The chemical problem at this site on a PilZ domain-containing protein is that aromatic and aliphatic side chains sit among aspartates, asparagines and exposed backbone groups. A binder has to cover the greasy parts while leaving the polar groups either a partner or access to water.

Target sequence: MTTRQPIQRKVARRHLIYYLRVFDQDSGDLLGNLVDISEHGIMLVSDRELPEDKIFHLRMLLPETVDGSRDVEFSAKSRWCGNDTNPDFFDTGFELIEPSQEFLAALDRLLEGYMFNH

Starting design, a 66-residue helical minibinder: GAREVFRDIMKEFPGIDLAYLIYVLQKQIQVPERYMKENGSTKKSMEQLIELIELLGLAKEEKANQ

The structures and binding effects here come from a prediction model, so treat them as presumably reasonable guesses and not as measurements. Each candidate is built on the incumbent, the best design so far, and its changes carry forward only if it takes over that role.

The first candidate is Y35K in binder helix 2, where the tyrosine rests against target Arg9. Engineered into the starting design, it greatly tightens predicted binding, and this becomes the incumbent. Lys35 hydrogen-bonds to target His118, and the pose shifts, bringing binder Val5 and Asp8 against target His15. The gain may owe as much to this reseating as to the new bond.

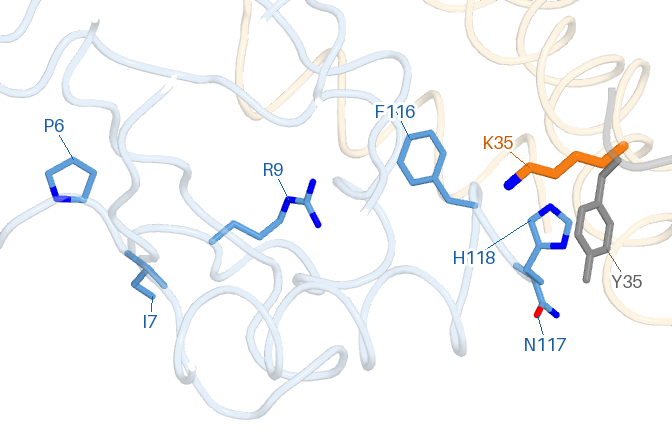
Y35K near target Arg9 and His118, with the old side chain gray, the new one orange and target residues blue. The close-ups each come from a single predicted structure, whose polar contacts are dashed; the text goes by what most predictions agree on, which may be fewer bonds.

Next come L21I and Y23F in helix 2. Binder Leu21 touches target Tyr19, while binder Tyr23 lies against target Val45, Asn86 and Phe89 and hydrogen-bonds to Asp91. Owing to the pair, the modelled complex weakens sharply. Most packing survives, but phenylalanine has no hydroxyl to offer Asp91. That is the likely cost, though the isoleucine may contribute.

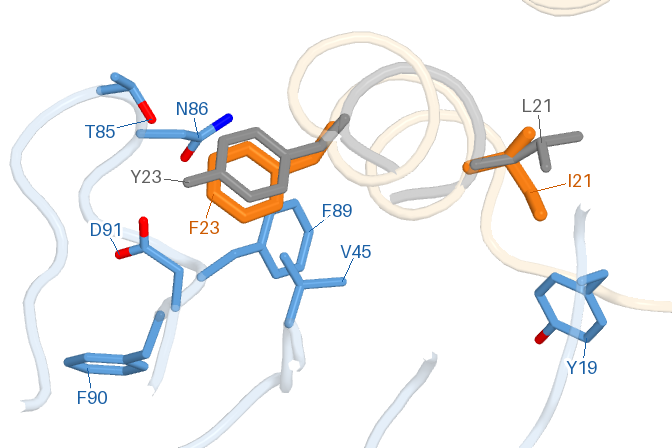
Y23F and L21I with target Tyr19, Val45, Phe89 and Asp91.

Q28L arrives with K44R. Binder Gln28, in helix 2, hydrogen-bonds to the target backbone at Tyr18 and Leu34, and binder Lys44, in helix 3, grazes target Glu112. The predicted binding call is a large loss. Leucine keeps the packing against target Tyr18 and Val35 but cannot satisfy backbone groups, which probably matters. The arginine finds no lasting partner, and its share is unknown.

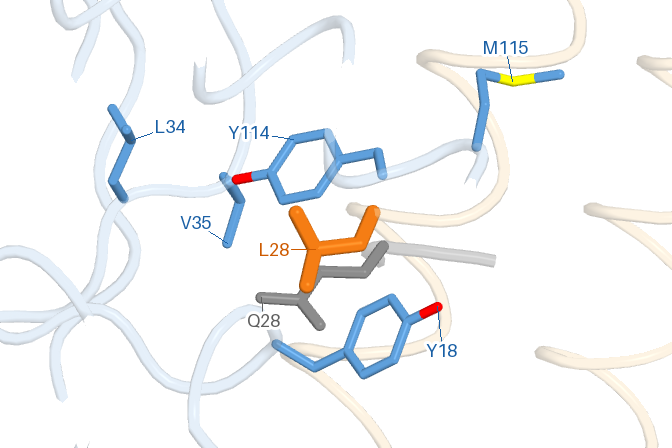
Q28L with target Tyr18, Leu34 and Val35.

M10K replaces a helix 1 methionine that has no stable target contact. In the model, it loosens binding greatly. The lysine makes no stable contact either, yet binder Glu51 lets go of target Tyr18. Perhaps the methionine supports the binder's own fold, and a charge there disturbs it.

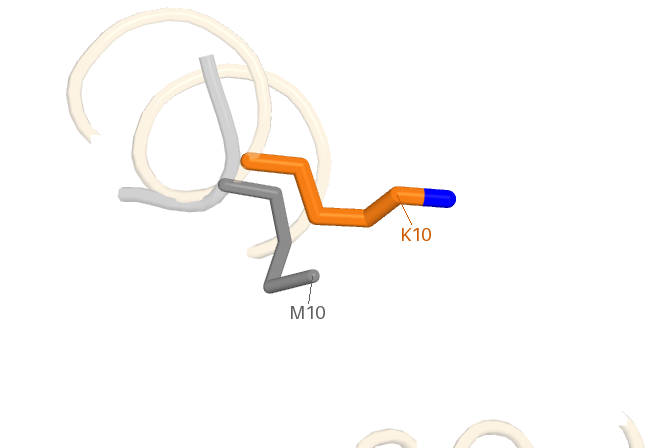
M10K, with no target residue close enough to draw.

F13Y adds a hydroxyl to a binder loop residue lying against target Tyr19 and Arg21. The computed complex stays about as stable as before, so the incumbent remains. Tyrosine keeps both contacts and adds a hydrogen bond to Arg21, which may merely replace one made with water.

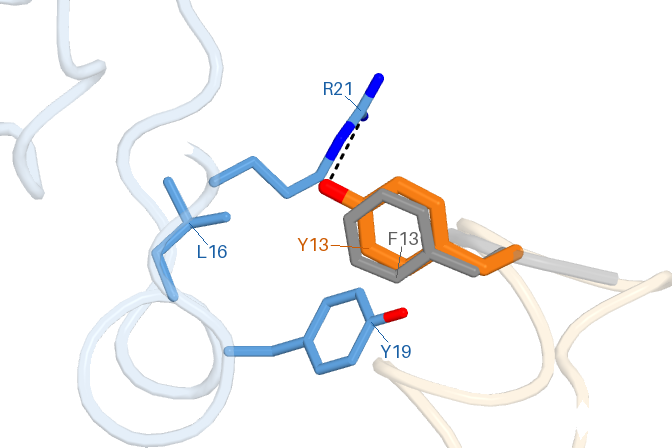
F13Y with target Leu16, Tyr19 and Arg21.

A19K lengthens a helix 2 side chain that touches target Phe89. The prediction is a large loss. Lysine still reaches Phe89, but binder Tyr20 leaves target Tyr19 and binder Glu51 loses its hydrogen bond to target Tyr18. The long, positive side chain may unsettle how the binder sits.

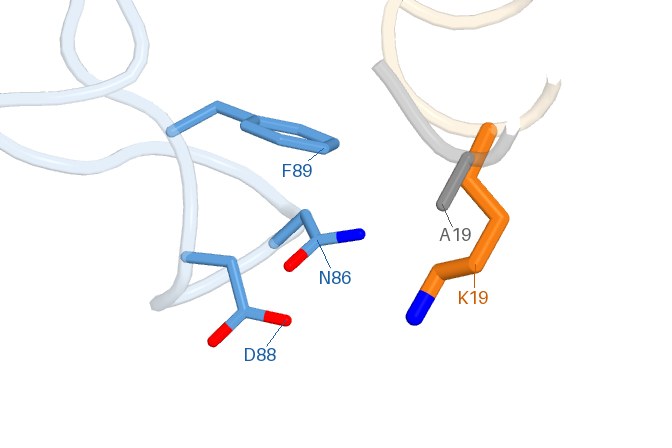
A19K with target Asn86, Asp88 and Phe89.

Q48I alters a helix 3 glutamine that lies against target Tyr114 and Met115. Built into the incumbent, it roughly preserves predicted binding and is not kept. Isoleucine touches the same residues, suggesting that packing here does not need an amide.

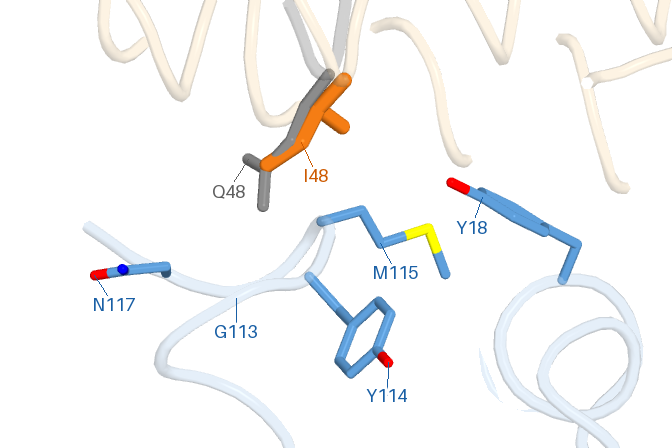
Q48I with target Tyr18, Tyr114 and Met115.

Q28V and Q48N shorten both the glutamine bonded to the target backbone and the one beside target Tyr114 and Met115. Together they weaken the modelled complex severely. Binder Val28 touches target Tyr18, Val35 and Tyr114 without making the backbone bonds, and binder Asn48 falls out of steady contact. Either loss could be responsible.

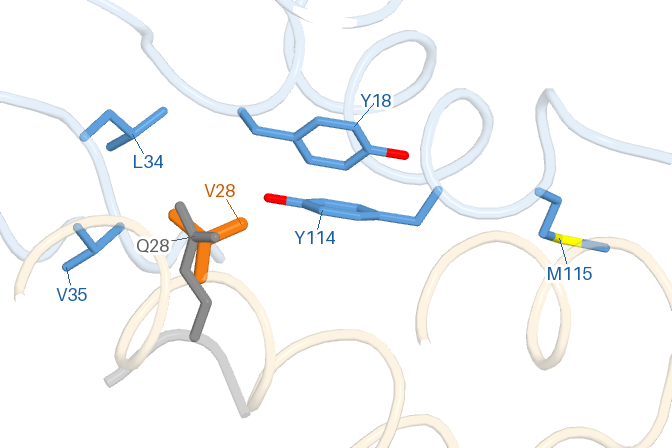
Q28V with target Tyr18, Leu34, Val35 and Tyr114.

I16Y puts a ring at a binder loop position touching target Tyr19. The computed call is a loss. Tyrosine touches the same residue, so the contacts do not explain the result.

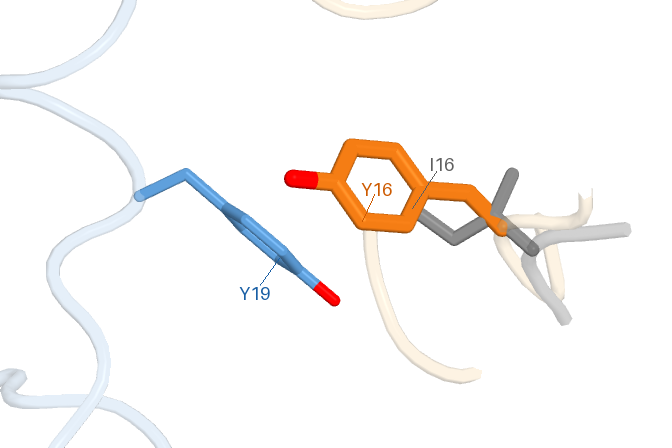
I16Y with target Tyr19.

K11D and K35M remove a helix 1 lysine with no regular target partner and the lysine bonded to target His118. They are expected to loosen binding greatly. The aspartate stays unengaged, the methionine settles against target Phe116, and the pose shifts, parting binder Asp8 from target His15. Losing the polar tip at position 35 is a plausible cause, though it is not tested alone.

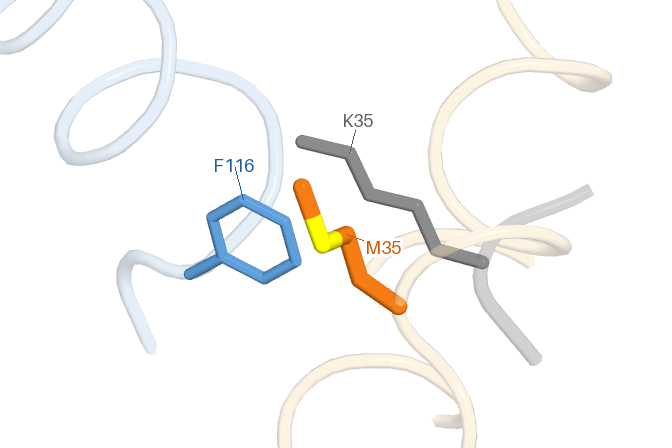
K35M with target Phe116, the old binder overlaid on the new pose.

K11W and K44R change that same helix 1 lysine and the one grazing target Glu112. With both, the predicted complex is much weaker. Tryptophan reaches target Arg9, the arginine holds nothing steadily, and binder Glu51 loses target Tyr18. K44R has now appeared in two heavy losses, which makes it suspect without isolating it.

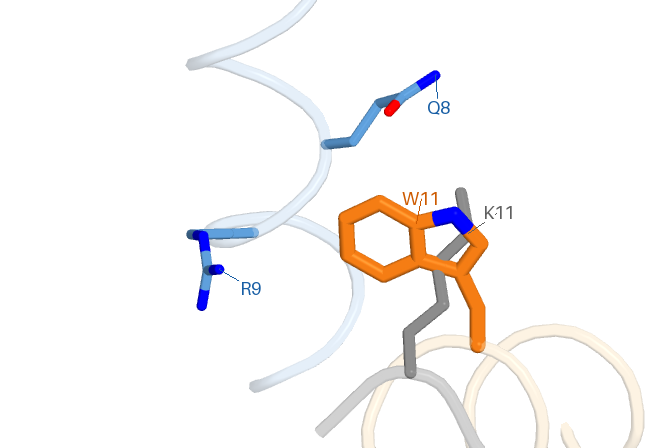
K11W with target Gln8 and Arg9.

D17M replaces a binder loop aspartate that only brushes target Phe89. The binding prediction is a large loss, and the model cannot place the binder with confidence, so there are no new contacts to interpret. Aspartates just ahead of a helix often cap it, and this one may do so for helix 2.

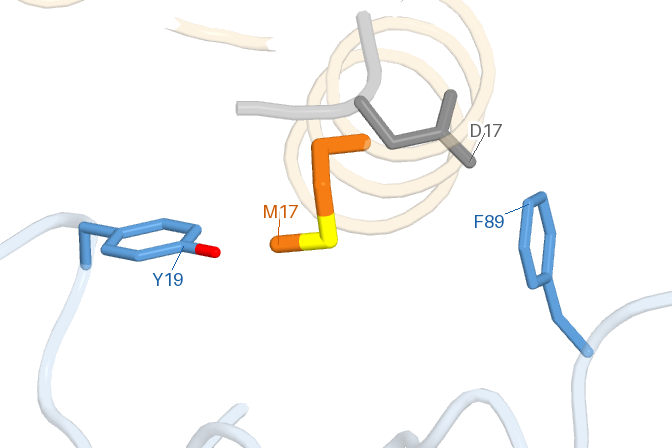
D17M overlaid on the earlier pose, with target Tyr19 and Phe89.

Q48F and L52F put rings on helix 3, where the glutamine meets target Tyr114 and Met115 and the leucine meets target Tyr18. Introduced together, they loosen modelled binding greatly. Binder Phe48 moves to Tyr18, while binder Phe52 and Glu51 lose contact with it. The rings may be too bulky to share this surface.

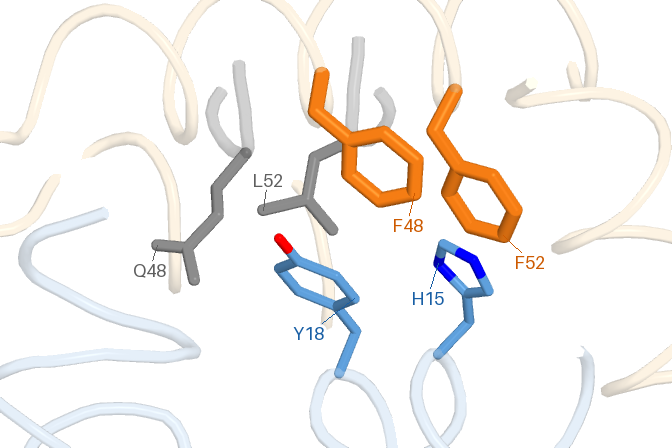
Q48F and L52F with target His15 and Tyr18, the old binder overlaid on the new pose.

Y23L and L55I alter the tyrosine bonded to target Asp91 and a helix 3 leucine touching target Tyr18. Owing to these changes, the computed complex weakens. Binder Ile55 keeps its contact, and binder Leu23 lies against target Val45, Asp84 and Phe89. The missing Asp91 bond is again a likely cost, and again a second change clouds the reading.

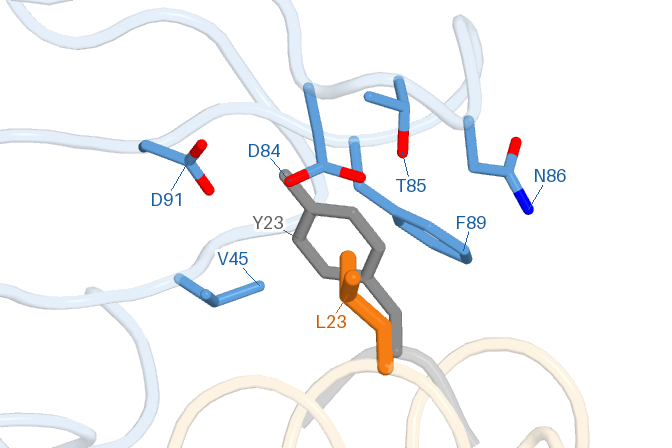
Y23L with target Val45, Asp84, Phe89 and Asp91.

K11E in helix 1 and P32L in helix 2 replace residues with no steady hold on the target. The predicted call is a gain, and this becomes the incumbent. Neither new residue engages the target, but binder Lys35 now forms a salt bridge with target Asp36 and a hydrogen bond to the Ile37 backbone. Proline disrupts helical hydrogen bonding, so removing it may position Lys35 better, although K11E could also contribute.

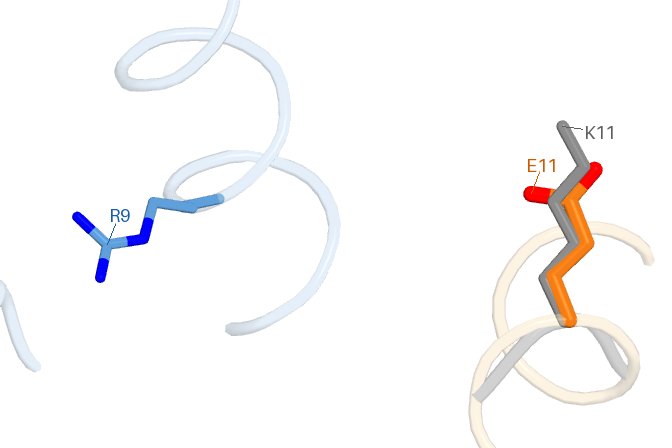
K11E with target Arg9.

L52E puts a charge where the helix 3 leucine covers target Tyr18. Engineered into the new incumbent, it greatly loosens predicted binding. The pose shifts, the glutamate only skims target Arg13, Arg14 and Ile17, and binder Gln48 loses target Tyr114. A carboxylate is probably too costly to bury against the Tyr18 ring.

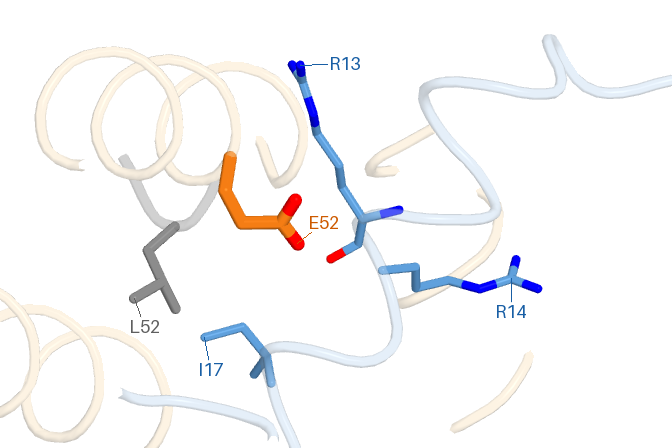
L52E with target Arg13, Arg14 and Ile17, the old binder overlaid on the new pose.

A19E and S45T change the alanine on target Phe89 and a helix 3 serine touching target Met115. The modelled complex holds about as before, and neither is kept. Glutamate retains Phe89 and hydrogen-bonds to target Asn86 but sits near the like-charged Asp88, while threonine loses the serine's contact. These effects may cancel. Since glutamate fits, length alone is unlikely to explain the A19K result.

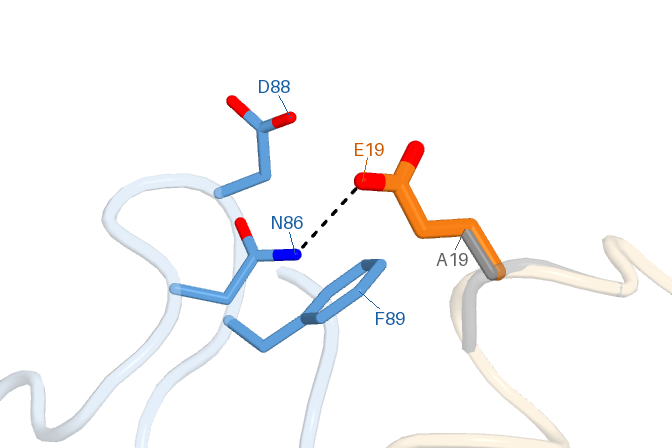
A19E with target Asn86, Asp88 and Phe89.

K27E reverses the charge of a helix 2 lysine that lies across target Val35 and Val45 and forms salt bridges with Asp84 and Asp91. The computed call is essentially no change, so the incumbent stays. Glutamate keeps the valine contacts despite the nearby acids, and binder Tyr23 and Gln30 gain hydrogen bonds to target Asp84, which may offset the lost bridges.

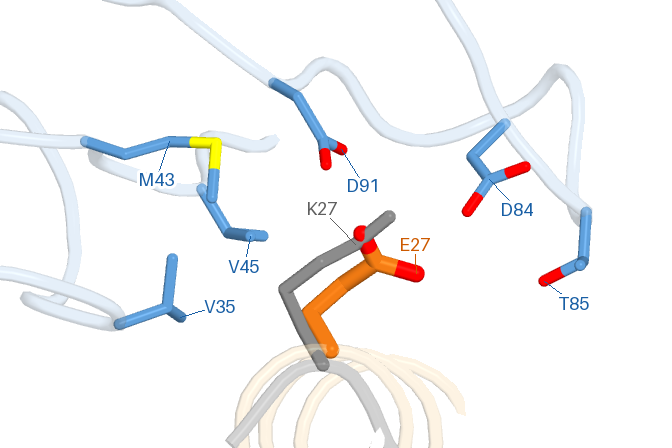
K27E with target Val35, Val45, Asp84 and Asp91.

The best design overall carries Y35K, K11E and P32L. It is predicted to bind far better than the start, with a confidently modelled interface.

Final sequence: GAREVFRDIMEEFPGIDLAYLIYVLQKQIQVLERKMKENGSTKKSMEQLIELIELLGLAKEEKANQ

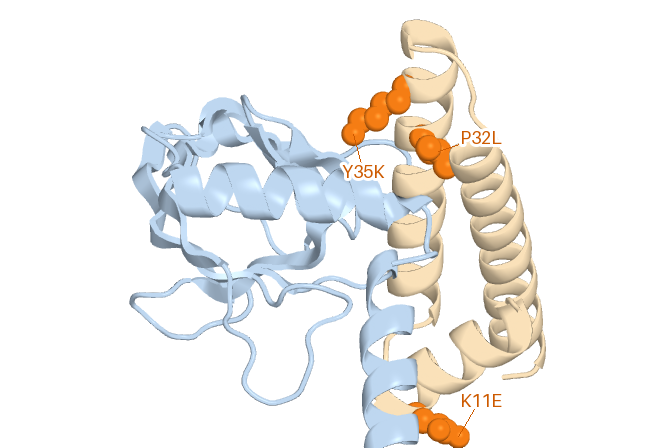
The final complex, with the target pale blue, the binder pale orange and side chains that differ from the start as orange spheres.

The predictions favor a binder whose helix 2 combines packing with well-placed polar tips. Binder Tyr20 and Tyr23 cover target Val45 and Phe89 while bonding to Asn33 and Asp91 respectively, though Tyr20 is never varied. Binder Gln28 offers an amide to the target backbone, and binder Arg34 and Lys35 supply positive charge to target Asp36, apparently helped by a helix free of proline. On helix 3, binder Leu52, Leu55 and Glu51 surround target Tyr18 with aliphatic packing and a hydrogen bond, while binder Phe13, Ile16 and Leu21 give target Tyr19 a nonpolar surface.

The models tolerate tyrosine at binder position 13, glutamate at 27 and isoleucine at 48, without rewarding them. They disfavor lysine at 10 or 19, tyrosine at 16, methionine at 17, glutamate at 52 and paired rings at 48 and 52. On the weaker evidence of combined changes, they also argue against stripping the polar groups from 23, 28 or 35.